# Designing an antibody against UPF0147 protein J07AB56_04310

Our target was UPF0147 protein J07AB56_04310, from Candidatus Nanohaloarchaea.

Target sequence: MASAQSVKTRIERLTDDPEIPDDVSHKMREAVDELGGEGELSVRANSAASILQEIGNDPNISQHMRTEVWNLASKVENLEG

Starting antibody Fv, each chain numbered sequentially: VH: EVQLQQSGPELVQPGASVKISCKTSGYKSTVYIMHWVKQSHGKSLEWIGGIVNFNGITSYKQSFKDKATLTVDKSSSTAYMELNSLTSEDSAVYYCATGTMDYWGQGTLVTVSA VL: DILLTQSPAILSVSPGERVSFSCRASQSVSIYLHWFQQRINGSPRLLIEYADFLESGIPSRFSGSGSGTDFTLTINSVESEDIADYYCQQNKQTPYTFGSGTKLEIK

Computed backbone of the complex, before any changes:
Amino acid sequence: MASAQSVKTRIERLTDDPEIPDDVSHKMREAVDELGGEGELSVRANSAASILQEIGNDPNISQHMRTEVWNLASKVENLEG
Amino acid sequence: EVQLQQSGPELVQPGASVKISCKTSGYKSTVYIMHWVKQSHGKSLEWIGGIVNFNGITSYKQSFKDKATLTVDKSSSTAYMELNSLTSEDSAVYYCATGTMDYWGQGTLVTVSA
Amino acid sequence: DILLTQSPAILSVSPGERVSFSCRASQSVSIYLHWFQQRINGSPRLLIEYADFLESGIPSRFSGSGSGTDFTLTINSVESEDIADYYCQQNKQTPYTFGSGTKLEIK
């Protein structure tokens, strides 16, 4: 089972990909900030997953990026206790 | 935790169809892709296609577009792959795997005999 | 389709040796290259994702490196439980593809 820190690191790695549009990278950073904030893990994970799902529903991102964002949202959701 | 349980082995005649199930537990059904992978005896892994759970959108490797049909039943958390018009070349172990392929089913052996 | 070429086809080593597995992509897959282990009669098991992220529960003797077209999986000190086939896989674009595999044998 992946840890919250491990998932944060994966998201951060993807934001370093130069093929990612800046607006997507910014929202992914917001998800990292939510996941790393204060409070209960379940609340932080739900907030981060919401941000990632919103990116994945954006009709203007590439199919590859949509797939990766959905995979990350799934990893974040599986962190809930 | 996430677990994928596939239906049991199939022994079928040429020309028949088979439908393999893959039931997930511990997985949220709204945010994942299920992949299907073929492995013939002693050979490498071959991606068949994938399906988005929440809306049923599929993607197939071209060689499988007329062979395989992927579906999901959201109410039972079960994904399905139907293989049609079976020949001996379809004899293989078939796996389901989650969208990052971090979890795999145990495999379903399909044997097509004369 | 993106072809993944794995070499060598067979590695035969003694316990404790360091081994490296090569995977070359026919075009850049950036960091979207993953490594799997498959023991006899087992399902594939994810070892490394995104070239170098060690999956939870995988021993630290496994590591990955590379980006673009050239990727390496390394086992620093081979153990008998590492006898398996090893595959690389790309998910940069559909159809997703696997390499032909490298079989690890113990002498």

Every structure and binding outcome here was computed, and none was tested experimentally.

## 1. Heavy-chain Y103

We began with Y to F at heavy-chain position 103, which had no lasting target contact. Predicted affinity stayed about the same. F made no steady contact either, so the hydroxyl seemed dispensable. The starting design remained the incumbent, our best so far.

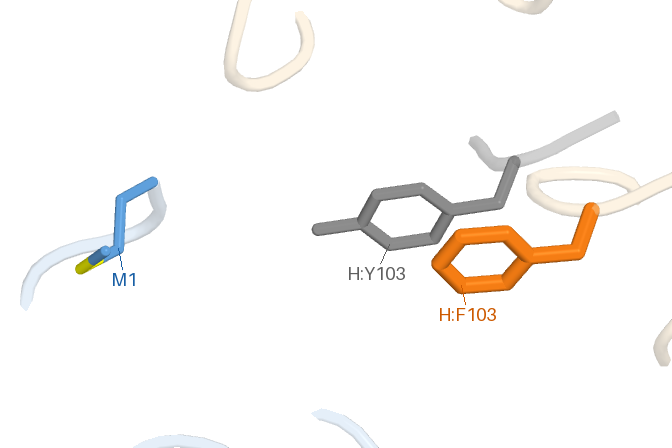
Heavy-chain Y to F at position 103, with the old side chain gray, the new one orange and target M1 blue. Here and below, any dashes link polar atoms that lie close in one sampled model; the text follows the consensus of the predictions, so the two can differ.

## 2. Heavy-chain I33 and light-chain Y32

This variant paired I to V at heavy-chain position 33 with Y to L at light-chain position 32. The isoleucine lay against target T67 and W70; the tyrosine touched target L14, H64 and E68 and hydrogen-bonded to D17.

Carrying both, the antibody was probably a weaker binder than the incumbent. V kept only T67, L kept only L14, and the pose shifted. Either smaller side chain could have left the interface underfilled.

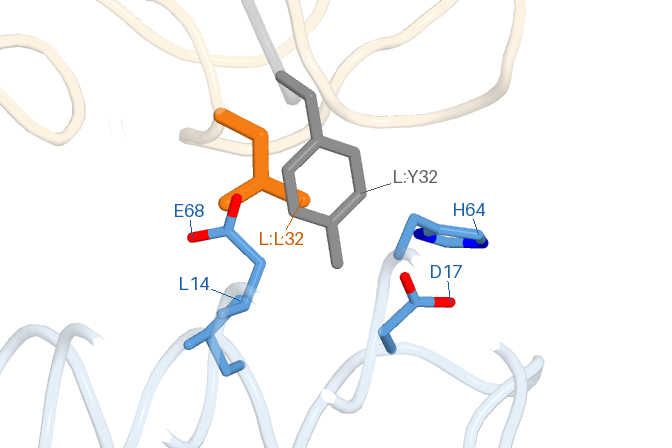
Light-chain Y to L at position 32, with target L14, D17, H64 and E68.

## 3. Heavy-chain Y27 and light-chain Y32

Next came Y to F at both heavy-chain position 27, which grazed target S74 and N78, and light-chain position 32, with its packing and bond to target D17.

The pair was predicted to roughly preserve affinity. Heavy-chain F27 still brushed N78. Light-chain F32 lost the hydrogen bond but kept its packing, suggesting the ring mattered more than the hydroxyl.

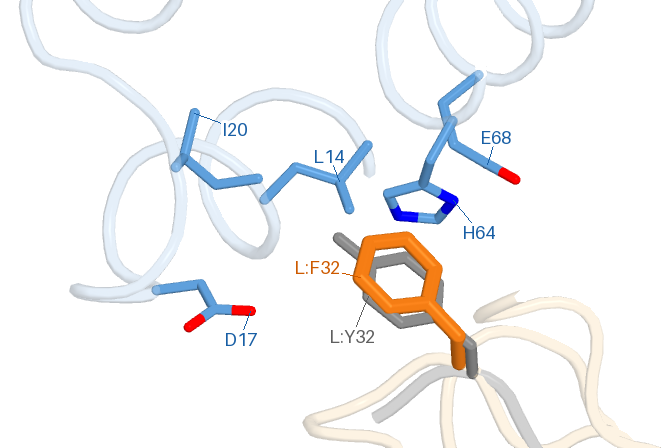
Light-chain Y to F at position 32, with target L14, D17, H64 and E68.

## 4. Light-chain Y32 and S56

Here the light chain took Y to Q at position 32, replacing that ring, and S to W at position 56, which touched target M1 and hydrogen-bonded to its backbone.

These substitutions sharply reduced predicted binding, and no reliable pose emerged. Losing the ring or crowding M1 might each have been responsible.

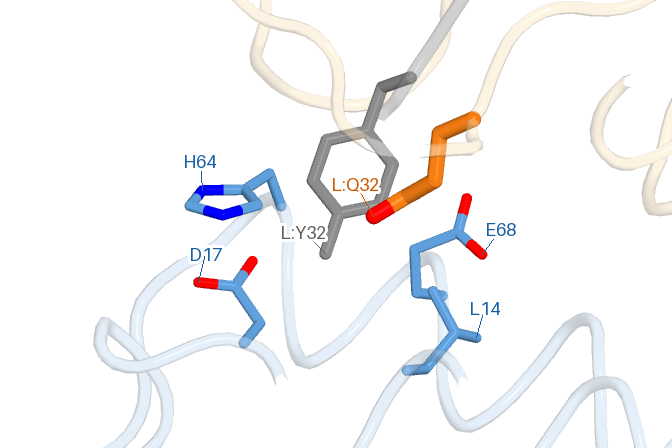
Light-chain Y to Q at position 32, with target L14, D17, H64 and E68.

## 5. Light-chain I31 and Y32

We then had I to G at light-chain position 31, which rested on target R13, and Y to R at position 32, against target L14, H64 and E68.

With both in place, the binder was predicted to fall far short of the incumbent. It could not be placed with confidence. Perhaps removing neighboring packing groups undermined the loop's fit.

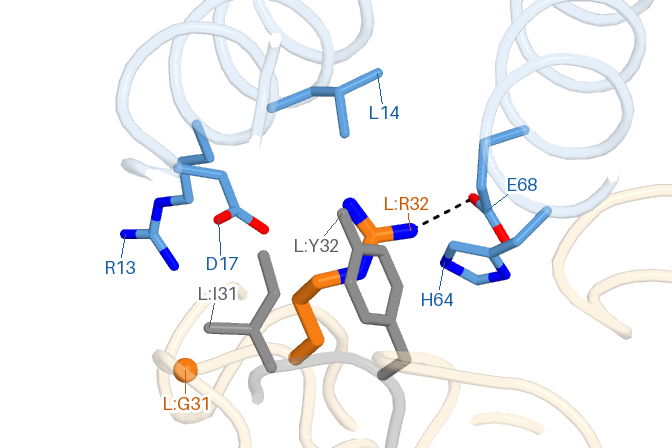
Light-chain I to G at position 31 and Y to R at position 32, with target R13, L14, D17, H64 and E68.

## 6. Light-chain A51 and N91

This variant combined A to Y at light-chain position 51, which skimmed target R13, with N to Y at position 91, which hydrogen-bonded to target E68.

Predicted affinity hardly moved. Y51 stayed peripheral, while Y91 lay against E68 and bonded through its backbone to target H64, possibly offsetting the lost bond. The starting design stayed.

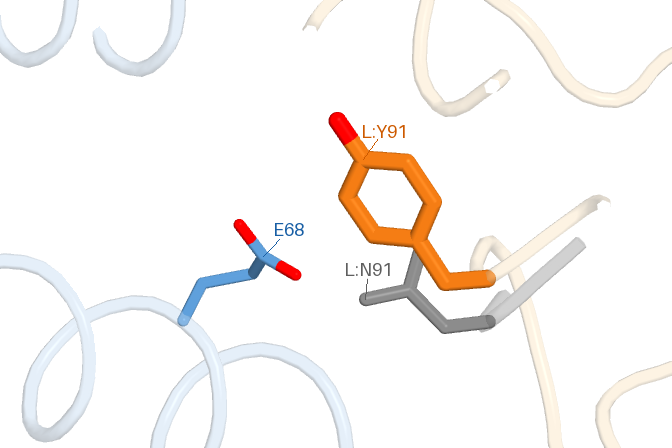
Light-chain N to Y at position 91, with target E68.

## 7. Light-chain S30 and I31

Now take S to R at light-chain position 30, which scarcely reached target D17, with I to T at position 31, against target R13.

Carrying these, the antibody was probably a stronger binder, and it became the incumbent. R30 formed a salt bridge with D17, and T31 still touched R13. Charge pairing was a plausible reason, though neither substitution was tried alone.

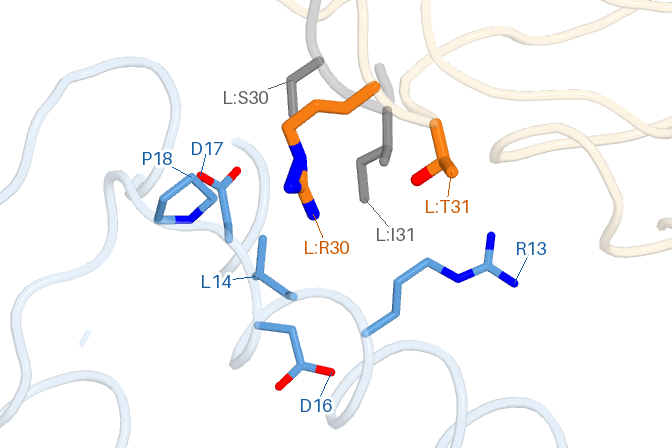
Light-chain S to R at position 30 and I to T at position 31, with target R13 and D17.

## 8. Heavy-chain I57 and light-chain N91

I to E at heavy-chain position 57, which had no stable contact, came with N to S at light-chain position 91, then hydrogen-bonded to target E68 and, through its backbone, H64.

The pair was predicted to enhance affinity, and both were carried forward. E57 only grazed target Q63, and S91 kept just the H64 bond in this model. The contacts did not explain the gain.

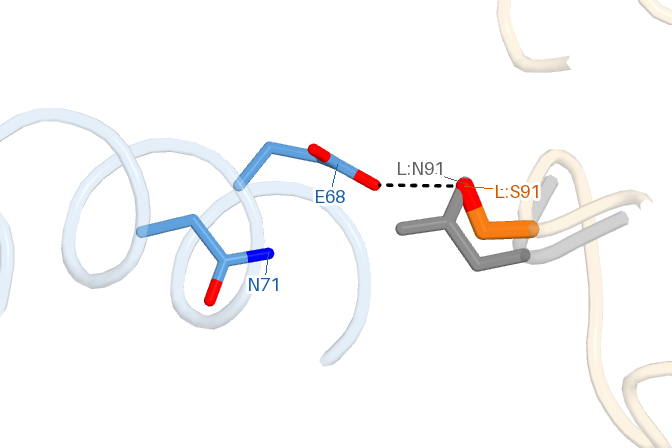
Light-chain N to S at position 91, with target E68 and N71.

## 9. Heavy-chain F54

F to L at heavy-chain position 54 replaced a ring resting on target W70. In the prediction, this did little to binding. L lost the contact, so that ring was apparently expendable. The incumbent kept F.

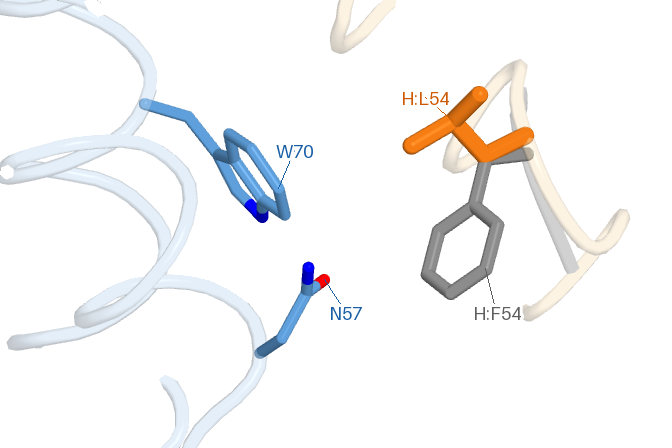
Heavy-chain F to L at position 54, with target N57 and W70.

## 10. Heavy-chain Y32

Consider Y to L at heavy-chain position 32. This tyrosine hydrogen-bonded to target Q53 and E77 and also touched W70, A73 and S74.

With L in place, the binder was predicted to outperform the incumbent, and replaced it. L merely brushed S74, but heavy-chain Y27 gained contact with target N78, and heavy-chain K28 with E77 and N78. Removing the bulky ring may have let the loop settle better against the helix.

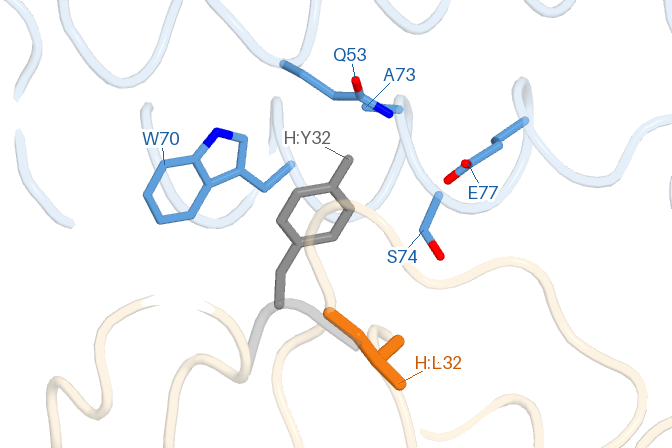
Heavy-chain Y to L at position 32, with target Q53, W70, S74 and E77.

## 11. Light-chain E49

E to W at light-chain position 49 replaced a framework residue that formed salt bridges with target R10 and K75.

Predicted affinity went down. W touched target A2, V7, L72 and K75, but both bridges disappeared. New packing apparently could not replace a negative charge between two positive ones.

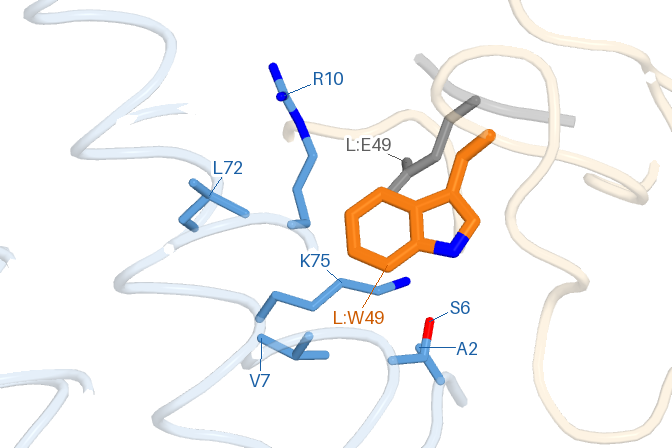
Light-chain E to W at position 49, with target A2, V7, R10, L72 and K75.

## 12. Heavy-chain E57

E to I at heavy-chain position 57 restored the original residue where E had no persistent contact.

The variant probably bound much like the incumbent, which kept E. Isoleucine made no steady contact either, suggesting that light-chain S91 had supplied the gain in variant 8.

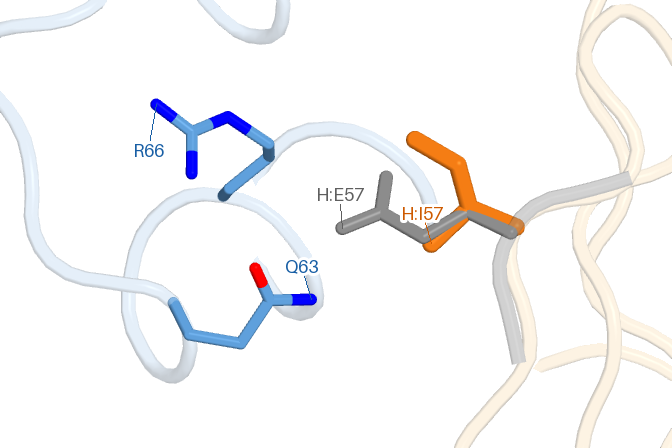
Heavy-chain E to I at position 57, with target Q63 and R66.

## 13. Heavy-chain V52

V to T at heavy-chain position 52 changed a residue nestled against target W70.

This was predicted to reduce affinity. T still touched W70, while heavy-chain F54 lost that contact and heavy-chain I33 gained it. The two side chains are similar in size, so the likely cost was a polar hydroxyl against a hydrophobic ring.

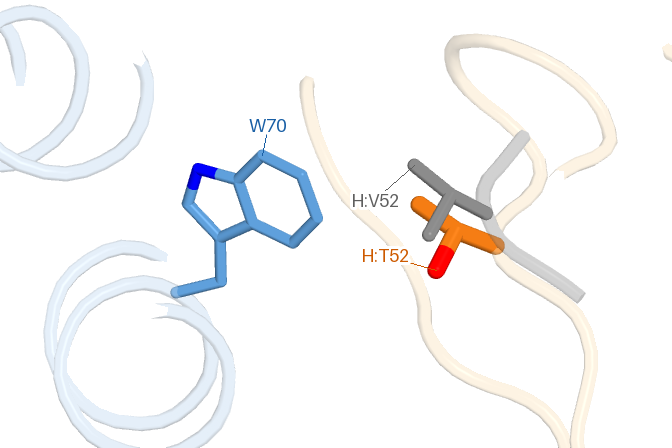
Heavy-chain V to T at position 52, with target W70.

## 14. Heavy-chain Y103 and light-chain Y50

Y to V at heavy-chain position 103, which grazed target M1, accompanied Y to F at light-chain position 50. The latter tyrosine packed against and hydrogen-bonded to target E68, with a backbone bond to R13.

Together they greatly reduced modelled binding. V103 had no steady contact. F50 lay against target R10 and R13 but lost E68, as did light-chain S91. The missing hydroxyl was a likely cause, although V103 could have contributed.

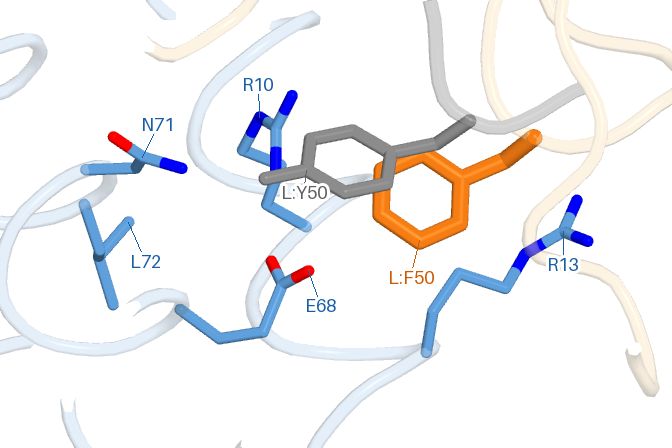
Light-chain Y to F at position 50, with target R10, R13 and E68.

## 15. Light-chain Y32 and Y96

The light chain took Y to K at position 32, against target L14, D17, H64 and E68, and Y to L at position 96, which brushed target T67.

The binder was predicted to underperform the incumbent by a wide margin. K32 formed a salt bridge with D17 but lost the ring's packing, and L96 made no lasting contact. Charge seemed a poor substitute for the ring, though L96 might have shared the blame.

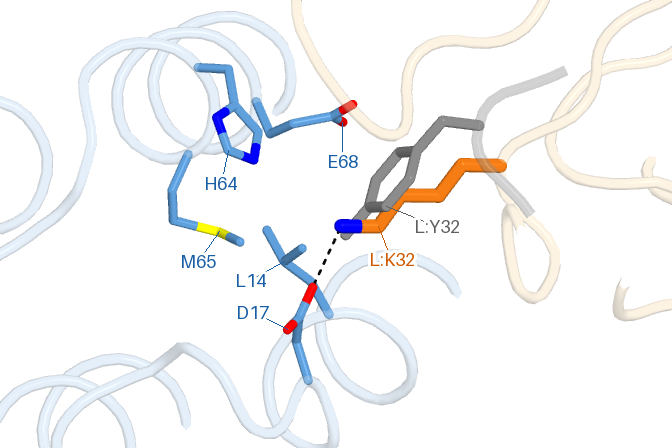
Light-chain Y to K at position 32, with target L14, D17, H64 and E68.

## 16. Heavy-chain E57

E to P at heavy-chain position 57 replaced a residue without steady target contact. Predicted affinity stayed about level. P also stayed clear, consistent with a tolerant position, and the incumbent stood.

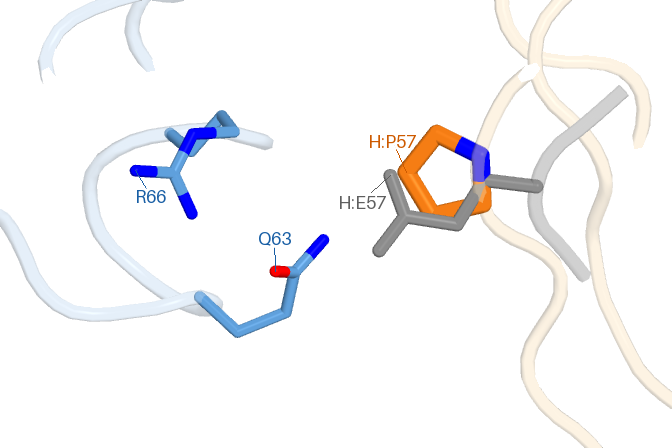
Heavy-chain E to P at position 57, with target Q63 and R66.

## What the predictions favored

The best design was variant 10, with heavy-chain L32 and E57 and light-chain R30, T31 and S91. Its interface was confidently modelled, and its predicted binding was far better than the start's.

Final sequence: VH: EVQLQQSGPELVQPGASVKISCKTSGYKSTVLIMHWVKQSHGKSLEWIGGIVNFNGETSYKQSFKDKATLTVDKSSSTAYMELNSLTSEDSAVYYCATGTMDYWGQGTLVTVSA VL: DILLTQSPAILSVSPGERVSFSCRASQSVRTYLHWFQQRINGSPRLLIEYADFLESGIPSRFSGSGSGTDFTLTINSVESEDIADYYCQQSKQTPYTFGSGTKLEIK

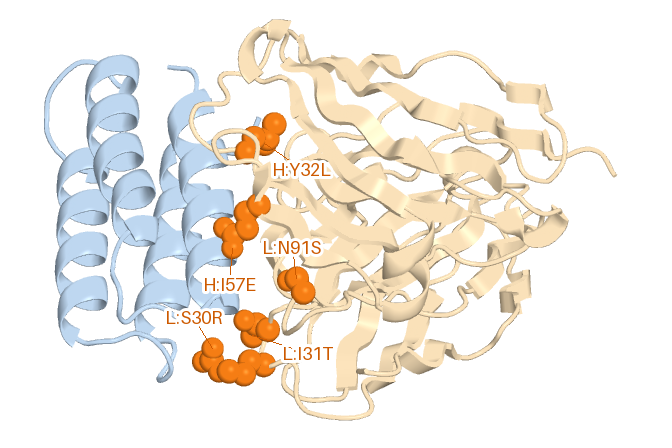
The final complex, with the target pale blue, the binder pale orange and substituted side chains as orange spheres.

So what did this target want? On the light chain, the predictions favored acidic E49 between target R10 and K75, Y50 bonding to target E68, and an aromatic ring at position 32 against target L14, H64 and E68. Every variant lacking that ring fared worse, though each carried a second substitution. The predictions also favored R30 facing target D17, alongside T31, and probably a small serine at 91, which bonded to E68 in the final model.

On the heavy chain, they favored nonpolar V52 against target W70 and leucine over tyrosine at 32, with the neighboring loop meeting target Q53, S74, E77 and N78. Position 57 was tolerant.

The changes to avoid were trading away light-chain E49's charge, adding polarity at heavy-chain 52 and, less certainly, removing the ring at light-chain 32 or the hydroxyl at light-chain 50.